# Tuning an antibody Fv against a CopG family regulator

The target is a bacterial CopG family transcriptional regulator.

Target sequence: MSKHEEIHEAAQRVEVPLSDYMVRLFAEELPFVDSMSRGRIYELLREHKAAGKPEITSQEELPAEIRELMDL

Starting Fv: VH: EVKLVESGGDLVKPGGSLKLSCAASGFTLSDHIMSWVRQTPDKRLEWVATIGRLSSYTYYPDSVKGRFTISRDNAKNTLYLQIDSLKSEDTAIYFCARHQIGDSSFYWGQGTSVTVSS VL: DIVMTQSPATLSVTPGDRVSLSCRASQTIGKGVHWYQQKSHESPRLLIKFASTLESGIPSRFSGSGSGSDFTLSINSVEPEDVGVYYCQNNYEIPLTFGGGTKLEIK

Predicted starting complex, target first:
């Protein structure tokens, strides 16, 4: 529970549906992303949700800019 | 069973080089973020290198950047650390560490000892 | 860089004592802290992840708490096998940094 609760403060606050797999991937990778890029990633995830797009379930489904910012 | 076994530690002179190895078994190395962490004689722990899944990125602290190179050979399921331009402050036990799935906490190998002495 | 400061440096206790080990981060890091135990001549072992989640297989006498910059590892009844050095680790951002350790010993 606590890993998923407190992986990274910004990831915890984004309500974009990520599959369990993608939540774990983000928890593992976000420490390696600089703080400005993390802010942009969270913005893009909010936009994904606001656009009504389906839950992201794999790296290939990530918006291209998020993939670049996470070096995926 | 998951195992990480480091080797290649030795006594070397300042300015020398070593290549450390970490043989992984019980899991596919390329599926994990992998790191090297060293423990100096005063028992302090210092992260010194990370390589991403499938070698997608590498990162180092400033203290070793330019001197240390992390790499892996996926066919051999083996992680490496090349350590060049060795200094006395590089004297430490070097641990291979696997980042655990979902939380990036460390599962530690057994360590290999590097001593840098004139 | 995030500096992790542990106190006390050494804690001498009697079996059965309740103890608390402190770790303070130099900036807020949410719950981005893992705790490790290192016994003499062994590698570190994960105890607590994300400040408060007990790792599978770790005795329930261990617990963790805190968020932000102040974190605590507690042992509610120390046993002789708990002797060793305890480290907190910043897992919020690189460089991944460790506290200086708290040595737990039996009087």
């Amino acid at each position: 529970m606590s890993k998923h609760e407190e992986i990274h403060e910004a990831a915890q606050r984004v309500e974009v549906p990520l599959s369990d797999y993608m939540v774990r991937l983000f928890a593992e990778e976000l420490p390696f992303v600089d703080s400005m890029s993390r802010g942009r990633i969270y913005e893009l995830l909010r936009e994904h949700k606001a656009a009504g797009k389906p839950e992201i379930t794999s790296q290939e489904e990530l918006p291209a800019e998020i993939r670049e910012l996470m070096d995926l | 069973e998951v195992k990480l076994v480091e080797s290649g530690g030795d006594l070397v002179k300042p300015g020398g080089s070593l290549k450390l190895s970490c043989a992984a078994s019980g899991f596919t190395l390329s599926d994990h973020i992998m790191s090297w962490v060293r423990q100096t004689p005063d028992k302090r722990l210092e992260w010194v290198a990370t390589i991403g899944r499938l070698s997608s990125y590498t990162y180092y602290p400033d203290s070793v950047k330019g001197r240390f190179t992390i790499s892996r050979d996926n066919a051999k399921n083996t992680l490496y650390l090349q350590i060049d331009s060795l200094k006395s402050e590089d004297t430490a036990i070097y641990f291979c560490a696997r980042h655990q799935i979902g939380d990036s906490s460390f599962y530690w190998g057994q360590g290999t000892s590097v001593t840098v002495s004139s | 860089d995030i500096v992790m400061t542990q106190s006390p440096a050494t804690l001498s206790v009697t079996p059965g004592d309740r103890v608390s080990l402190s770790c303070r981060a130099s900036q807020t890091i949410g719950k981005g802290v893992h705790w490790y135990q290192q016994k003499s001549h062994e590698s570190p072992r994960l105890l607590i992840k994300f400040a408060s989640t007990l790792e599978s297989g770790i005795p329930s006498r261990f617990s963790g708490s805190g968020s932000g910059s102040d974190f605590t590892l507690s042992i509610n009844s120390v046993e002789p096998e708990d002797v060793g050095v305890y480290y907190c680790q910043n897992n919020y951002e690189i460089p991944l940094t460790f506290g200086g350790g708290t040595k737990l010993e039996i009087k």

None of these binders has been made or assayed; structures and binding effects alike are predictions.

## Mutant 1

H:Ile101Asn and L:Asn91Asp replace residues that graze the target's Glu28 and Pro31, respectively (H: and L: mark the heavy and light chains, target residues have no prefix, and each chain is numbered sequentially). Predicted affinity, set against the starting design, comes out behind. No reliable pose emerges, so the cause is unclear.

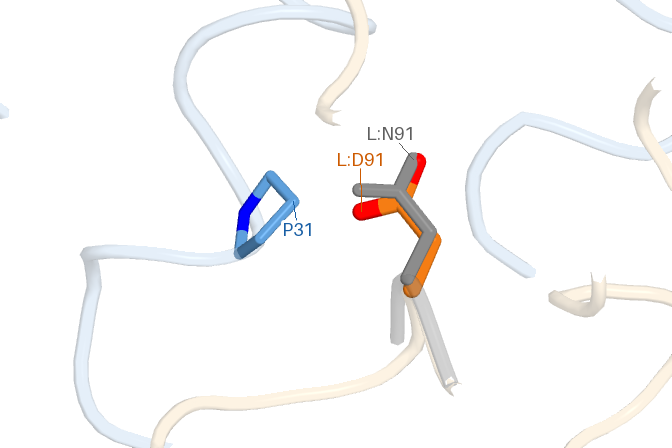
L:Asn91Asp near Pro31, overlaid on the earlier pose, with the old side chain gray, the new one orange and the target blue. In every panel, a dashed line is a polar contact in that particular model; the description keeps to bonds found in a majority of the models.

## Mutant 2

H:Ser104Ala, L:Gly32Asp and L:Phe50Tyr come together. The serine brushes Glu28, the phenylalanine brushes Glu6 and Ile7, and the glycine has no steady partner. Computed binding is down against the starting design. The model cannot place this mutant confidently, and such faint original contacts do not explain the loss.

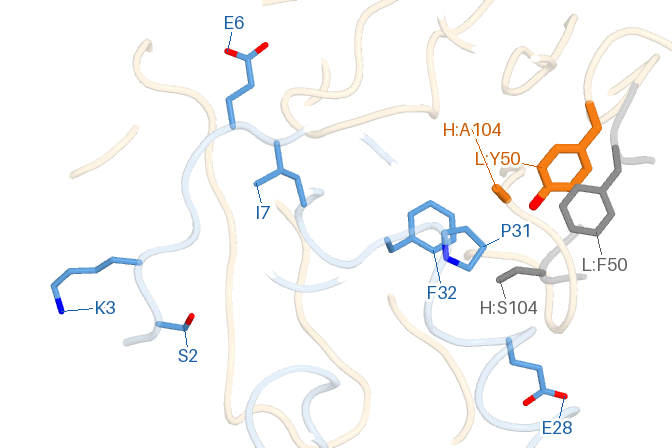
L:Phe50Tyr and H:Ser104Ala, with Glu6, Ile7 and Glu28.

## Mutant 3

H:Arg53Gln removes an arginine salt-bridged to Glu28 and Glu29, and L:Tyr92Ala removes a ring resting on His8. In the model, they render the binder far less sticky toward the target. There is no trustworthy pose, but glutamine lacks the charge and alanine the bulk, and either loss could matter.

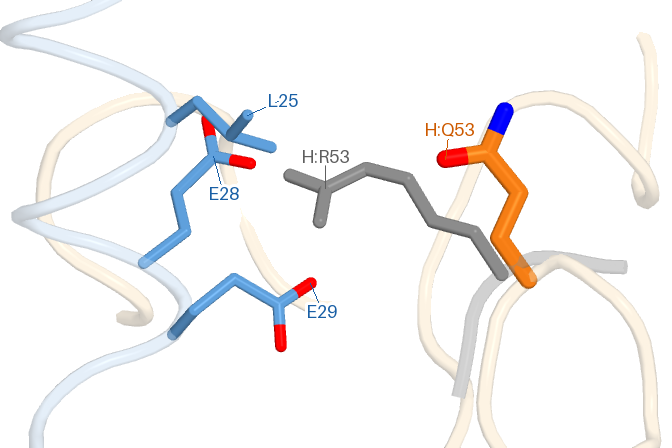
H:Arg53Gln overlaid on the earlier pose, with Leu25, Glu28 and Glu29.

## Mutant 4

H:Asp103Tyr changes a residue skimming Glu28, while L:Glu93Asp shortens the acid paired with Arg38. The mutant's predicted affinity falls behind that of the starting design. Aspartate may reach Arg38 less easily, though without a dependable pose that is a guess.

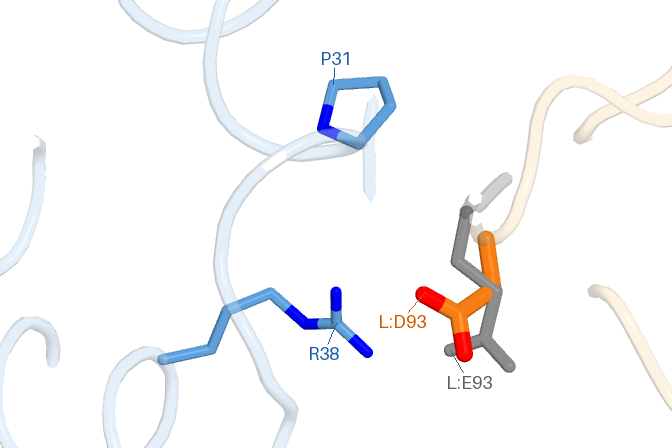
L:Glu93Asp overlaid on the earlier pose, with Pro31 and Arg38.

## Mutant 5

H:Tyr57Lys replaces a tyrosine that hydrogen-bonds to Glu29 and lies against it and Phe32. L:Glu93Gln neutralizes the salt-bridge partner of Arg38. Predicted binding is up, and this becomes the best design so far.

The pose shifts. H:Lys57 rests on Asp71 and forms a salt bridge with it. L:Gln93 hydrogen-bonds to Arg38 and the backbone of Pro31 and Val33, while L:Tyr92 gains a backbone hydrogen bond to Arg38. Unlike a carboxylate, an amide can donate to backbone carbonyls, which probably helps, though the lysine may share the credit.

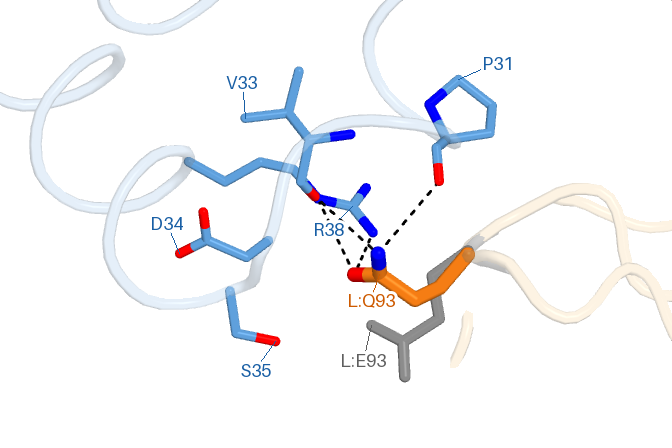
L:Glu93Gln, with Pro31, Val33 and Arg38.

## Mutant 6

H:Ile101Arg replaces a side chain just touching Arg24 and Glu28, and L:Gly32Ser alters a position without stable contacts. They leave the modelled binder about as sticky as the best design so far, and neither is kept. H:Arg101 pairs with Glu28, but L:Gln93 loses its bonds to Val33 and Arg38, so gain and loss may cancel.

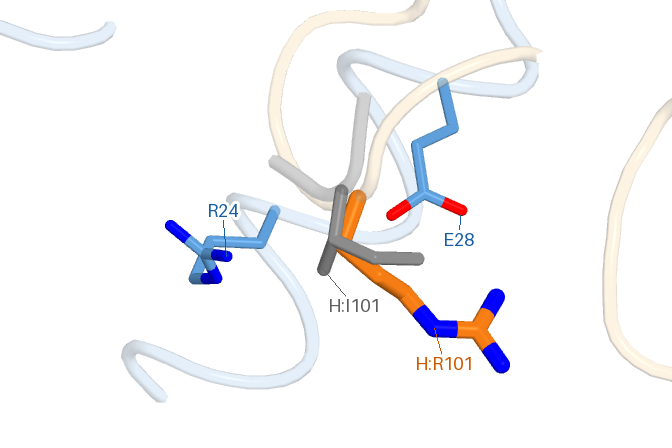
H:Ile101Arg, with Arg24 and Glu28.

## Mutant 7

H:Ser104Arg enlarges the serine beside Glu28, and L:Tyr92His changes the residue whose backbone bonds to Arg38. Computed affinity comes out far behind mutant 5. No convincing pose is found. Arginine may be too large here despite the nearby acid, or the tyrosine may be missed.

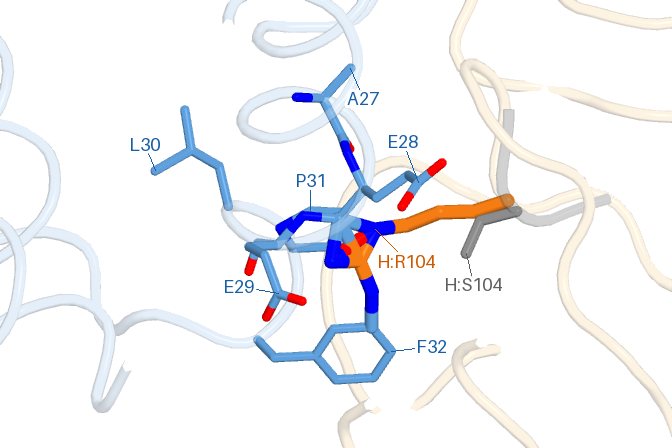
H:Ser104Arg, with the target from Ala27 to Phe32.

## Mutant 8

H:Ser55Tyr, H:Asp103Leu and L:Asn91Leu replace small polar residues. The first has no regular partner, and the others graze Glu28 and Pro31, respectively. Predicted binding is sharply down against the best design so far. The pose is uncertain; larger, greasier side chains might disturb the binding loops.

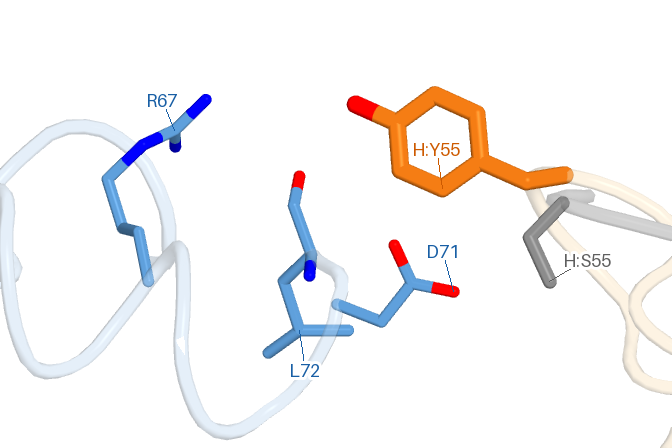
H:Ser55Tyr overlaid on the earlier pose, with Arg67, Asp71 and Leu72.

## Mutant 9

H:Ser30Gly trims a residue with no lasting contact, and L:Gln93Glu reverts the amide bonded to Pro31, Val33 and Arg38. The pair makes the modelled binder less sticky than mutant 5. The pose shifts and the Arg38 salt bridge returns, but the bonds to the target backbone go, suggesting that they outweigh the charge pair.

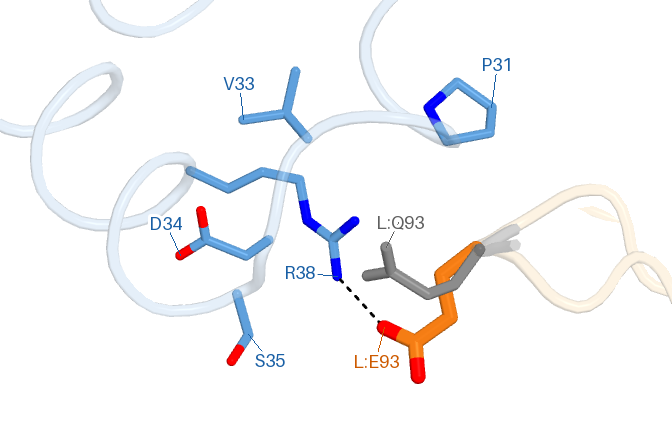
L:Gln93Glu, with Pro31, Val33 and Arg38.

## Mutant 10

H:Arg53His replaces the partner of Glu28 and Glu29, L:Gly30Leu a glycine brushing Glu5, and L:Ile94Val a residue holding Pro31 and Phe32. Predicted affinity trails the best design so far.

L:Val94 keeps the backbone bond to Pro31 and the packing on Phe32, and L:Leu30 finds no partner. H:His53 only grazes Leu25 and Glu29, and L:Gln93 lets go of Arg38. The lost salt bridges are a likely cause, since histidine is short and mostly neutral.

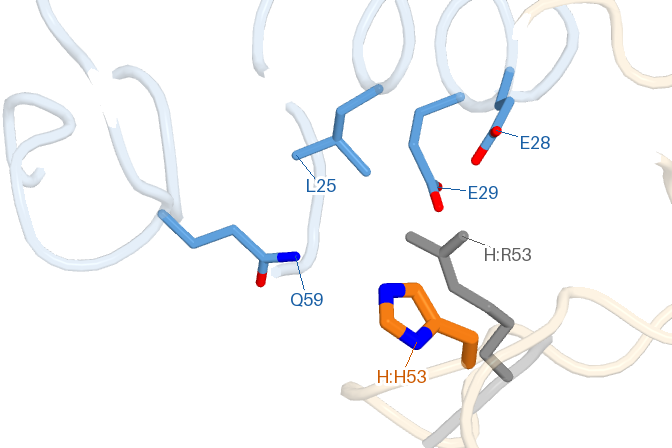
H:Arg53His, with Leu25, Glu28 and Glu29.

## Mutant 11

H:Thr50Ile alters a contact with Phe32, H:Arg53Ile removes the bridges to Glu28 and Glu29, and H:Ile101Glu changes a light contact with Arg24 and Glu28. Computed binding is far down against mutant 5. No pose is reliable, but removing a positive charge and adding a negative one plausibly clashes with this acidic patch.

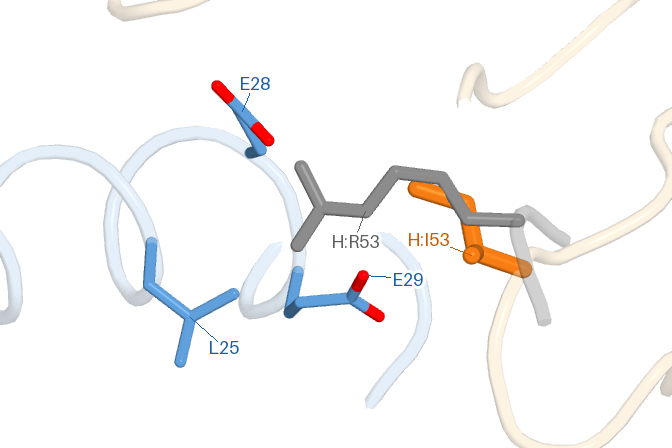
H:Arg53Ile overlaid on the earlier pose, with Leu25, Glu28 and Glu29.

## Mutant 12

H:Ser104Glu replaces the serine skimming Glu28, and L:Gln93Glu again removes the amide bonded to Pro31, Val33 and Arg38. They are predicted to render the binder much less sticky than the best design so far. The pose is unresolved, but the steeper fall than in mutant 9 could reflect repulsion between H:Glu104 and Glu28.

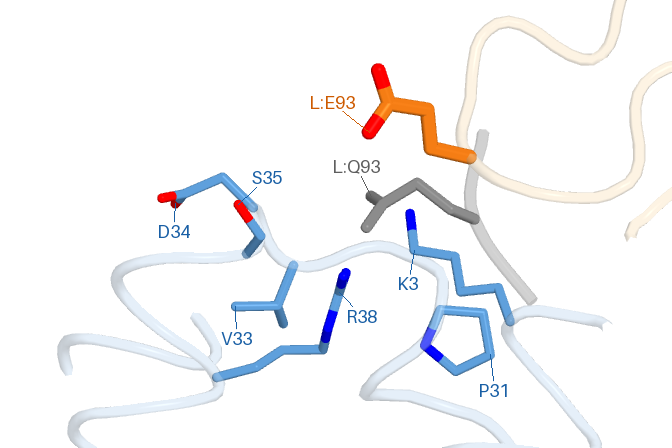
L:Gln93Glu, with Pro31, Val33, Asp34 and Arg38.

## Mutant 13

H:Gly52Lys, L:Lys31Arg and L:Val33Leu all change residues without a steady target contact. Predicted affinity comes out ahead of mutant 5, and all three are carried forward.

H:Lys52 forms a salt bridge with Glu29 and hydrogen-bonds to the Met70 backbone. L:Arg31 leans on Glu9, while L:Leu33 still has no partner. A long cation reaching the acidic patch is the likeliest benefit, although it is not tested alone.

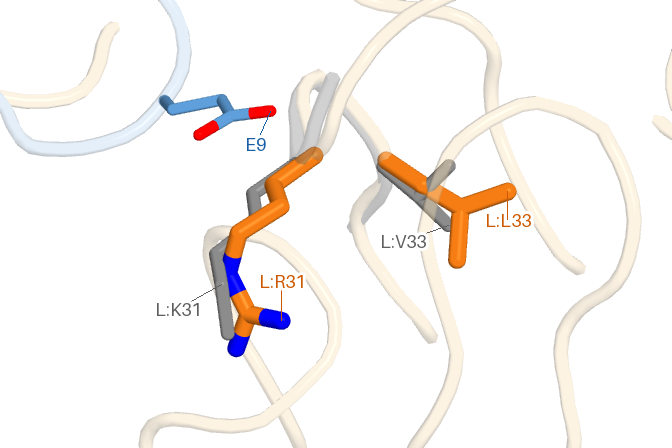
L:Lys31Arg and L:Val33Leu, with Glu9.

## Mutant 14

H:Ser55Gly changes an unengaged serine, H:Gln100Ser a glutamine brushing Glu28, and H:Gly102Ser a glycine whose backbone bonds to Glu28. Modelled binding is down against mutant 13. H:Ser102 packs against Arg24 but loses the Glu28 bond, and L:Arg31 leaves Glu9. Glycine may allow a loop conformation that serine disfavors.

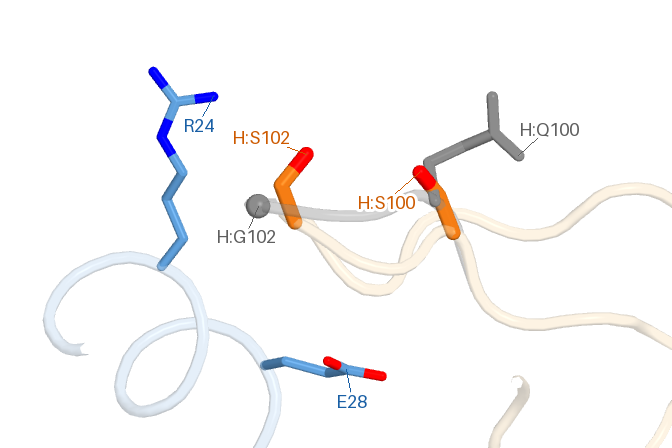
H:Gly102Ser and H:Gln100Ser, with Arg24 and Glu28.

## Mutant 15

H:Ser55Gly and H:Ile101Arg replace the same unengaged serine and an isoleucine grazing Glu28. In the model they make the binder stickier, giving a new best design so far.

H:Arg101 salt-bridges Glu28 and bonds through its backbone to Arg24. H:His99 gains packing on Phe32, though H:Ile33 leaves Glu28 and L:Arg31 leaves Glu9. Unlike in mutant 6, L:Gln93 keeps its bonds, which may let the added charge pay off. H:Gly55 has no steady contact but could help indirectly.

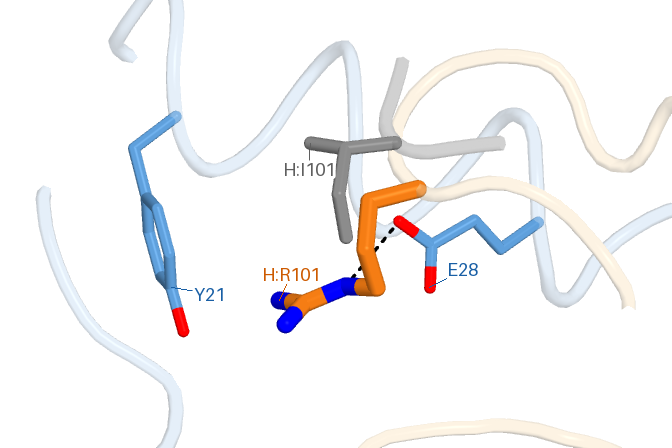
H:Ile101Arg, with Tyr21 and Glu28.

## Mutant 16

H:Lys52Ser removes a lysine now bonded to Glu29, Met70 and Asp71. H:Lys57Asn replaces one resting on Asp71, and L:Tyr92Trp enlarges the ring against Arg38. Computed affinity comes out behind mutant 15.

H:Ser52 has no partner, while H:Asn57 hydrogen-bonds to Asp71. L:Trp92 keeps the backbone bond to Arg38 but packs against His8, and L:Thr28 meets Glu5. These gains probably cannot repay the lost H:Lys52 network.

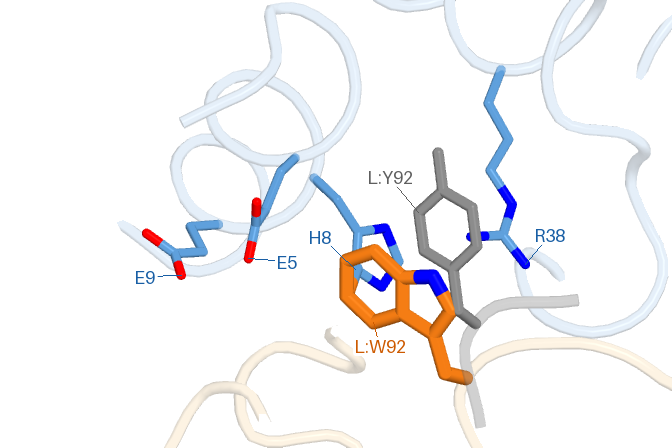
L:Tyr92Trp, with Glu5, His8 and Arg38.

## Mutant 17

H:Ile33Gly removes a side chain lying on Phe32, H:Ser56Leu a hydrogen-bond partner of Asp71, and L:Tyr92Ile the ring against Arg38. Predicted binding is down against the best design so far.

H:Gly33 and H:Leu56 lose contact, and L:Ile92 only skims the target. H:Lys52 gives up its bonds to the target backbone, and H:Arg53 its bridge to Glu29. New packing by H:Lys52 and H:Leu54 apparently does not compensate.

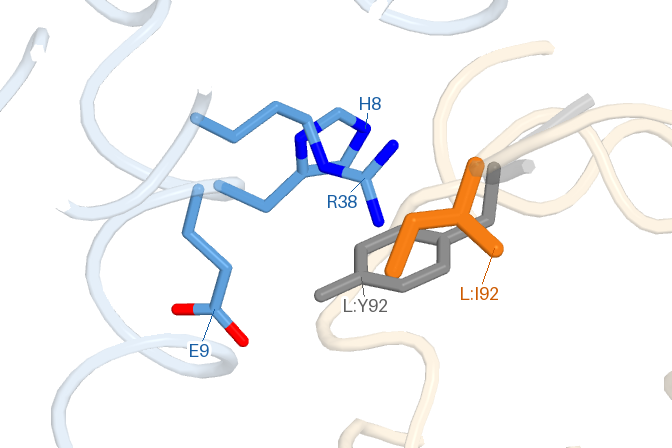
L:Tyr92Ile, with His8, Glu9 and Arg38.

## The final design and what the target wants

Mutant 15 is the overall best, with a confident interface and far better predicted binding than the start. It carries H:Gly52Lys, H:Ser55Gly, H:Tyr57Lys, H:Ile101Arg, L:Lys31Arg, L:Val33Leu and L:Glu93Gln.

Final Fv: VH: EVKLVESGGDLVKPGGSLKLSCAASGFTLSDHIMSWVRQTPDKRLEWVATIKRLGSKTYYPDSVKGRFTISRDNAKNTLYLQIDSLKSEDTAIYFCARHQRGDSSFYWGQGTSVTVSS VL: DIVMTQSPATLSVTPGDRVSLSCRASQTIGRGLHWYQQKSHESPRLLIKFASTLESGIPSRFSGSGSGSDFTLSINSVEPEDVGVYYCQNNYQIPLTFGGGTKLEIK

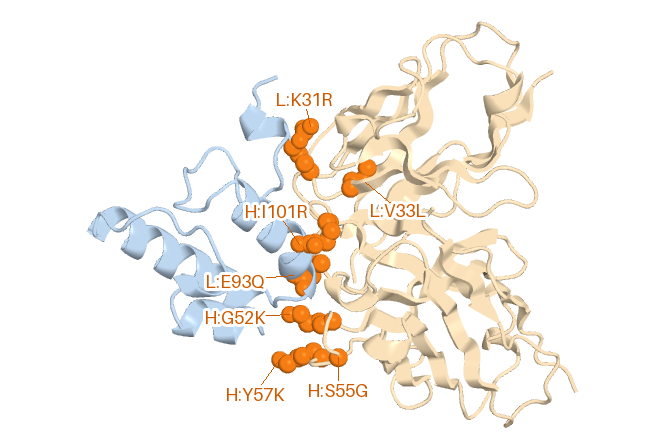
The final complex, target pale blue and binder pale orange, with substituted side chains as orange spheres.

The predictions favor long, positive side chains facing Glu28, Glu29 and Asp71, supplied by H:Lys52, H:Arg53, H:Lys57 and H:Arg101. Small residues support them with hydrogen bonds, H:Ser56 to Asp71 and H:Gly102 to Glu28. Phe32 sits among H:Ile33, H:Thr50, H:Tyr59, H:His99 and L:Ile94, whose branched and aromatic side chains provide its packing. Near Pro31 and Arg38, the models prefer the neutral amide of L:Gln93 beside the ring of L:Tyr92.

They disfavor removing the charge of H:Lys52 or H:Arg53, putting acids in place of L:Gln93 or adding them near Glu28, and enlarging H:Gly102, H:Asp103 or H:Ser104. Because every mutant combines substitutions, each of these single-position preferences remains an inference.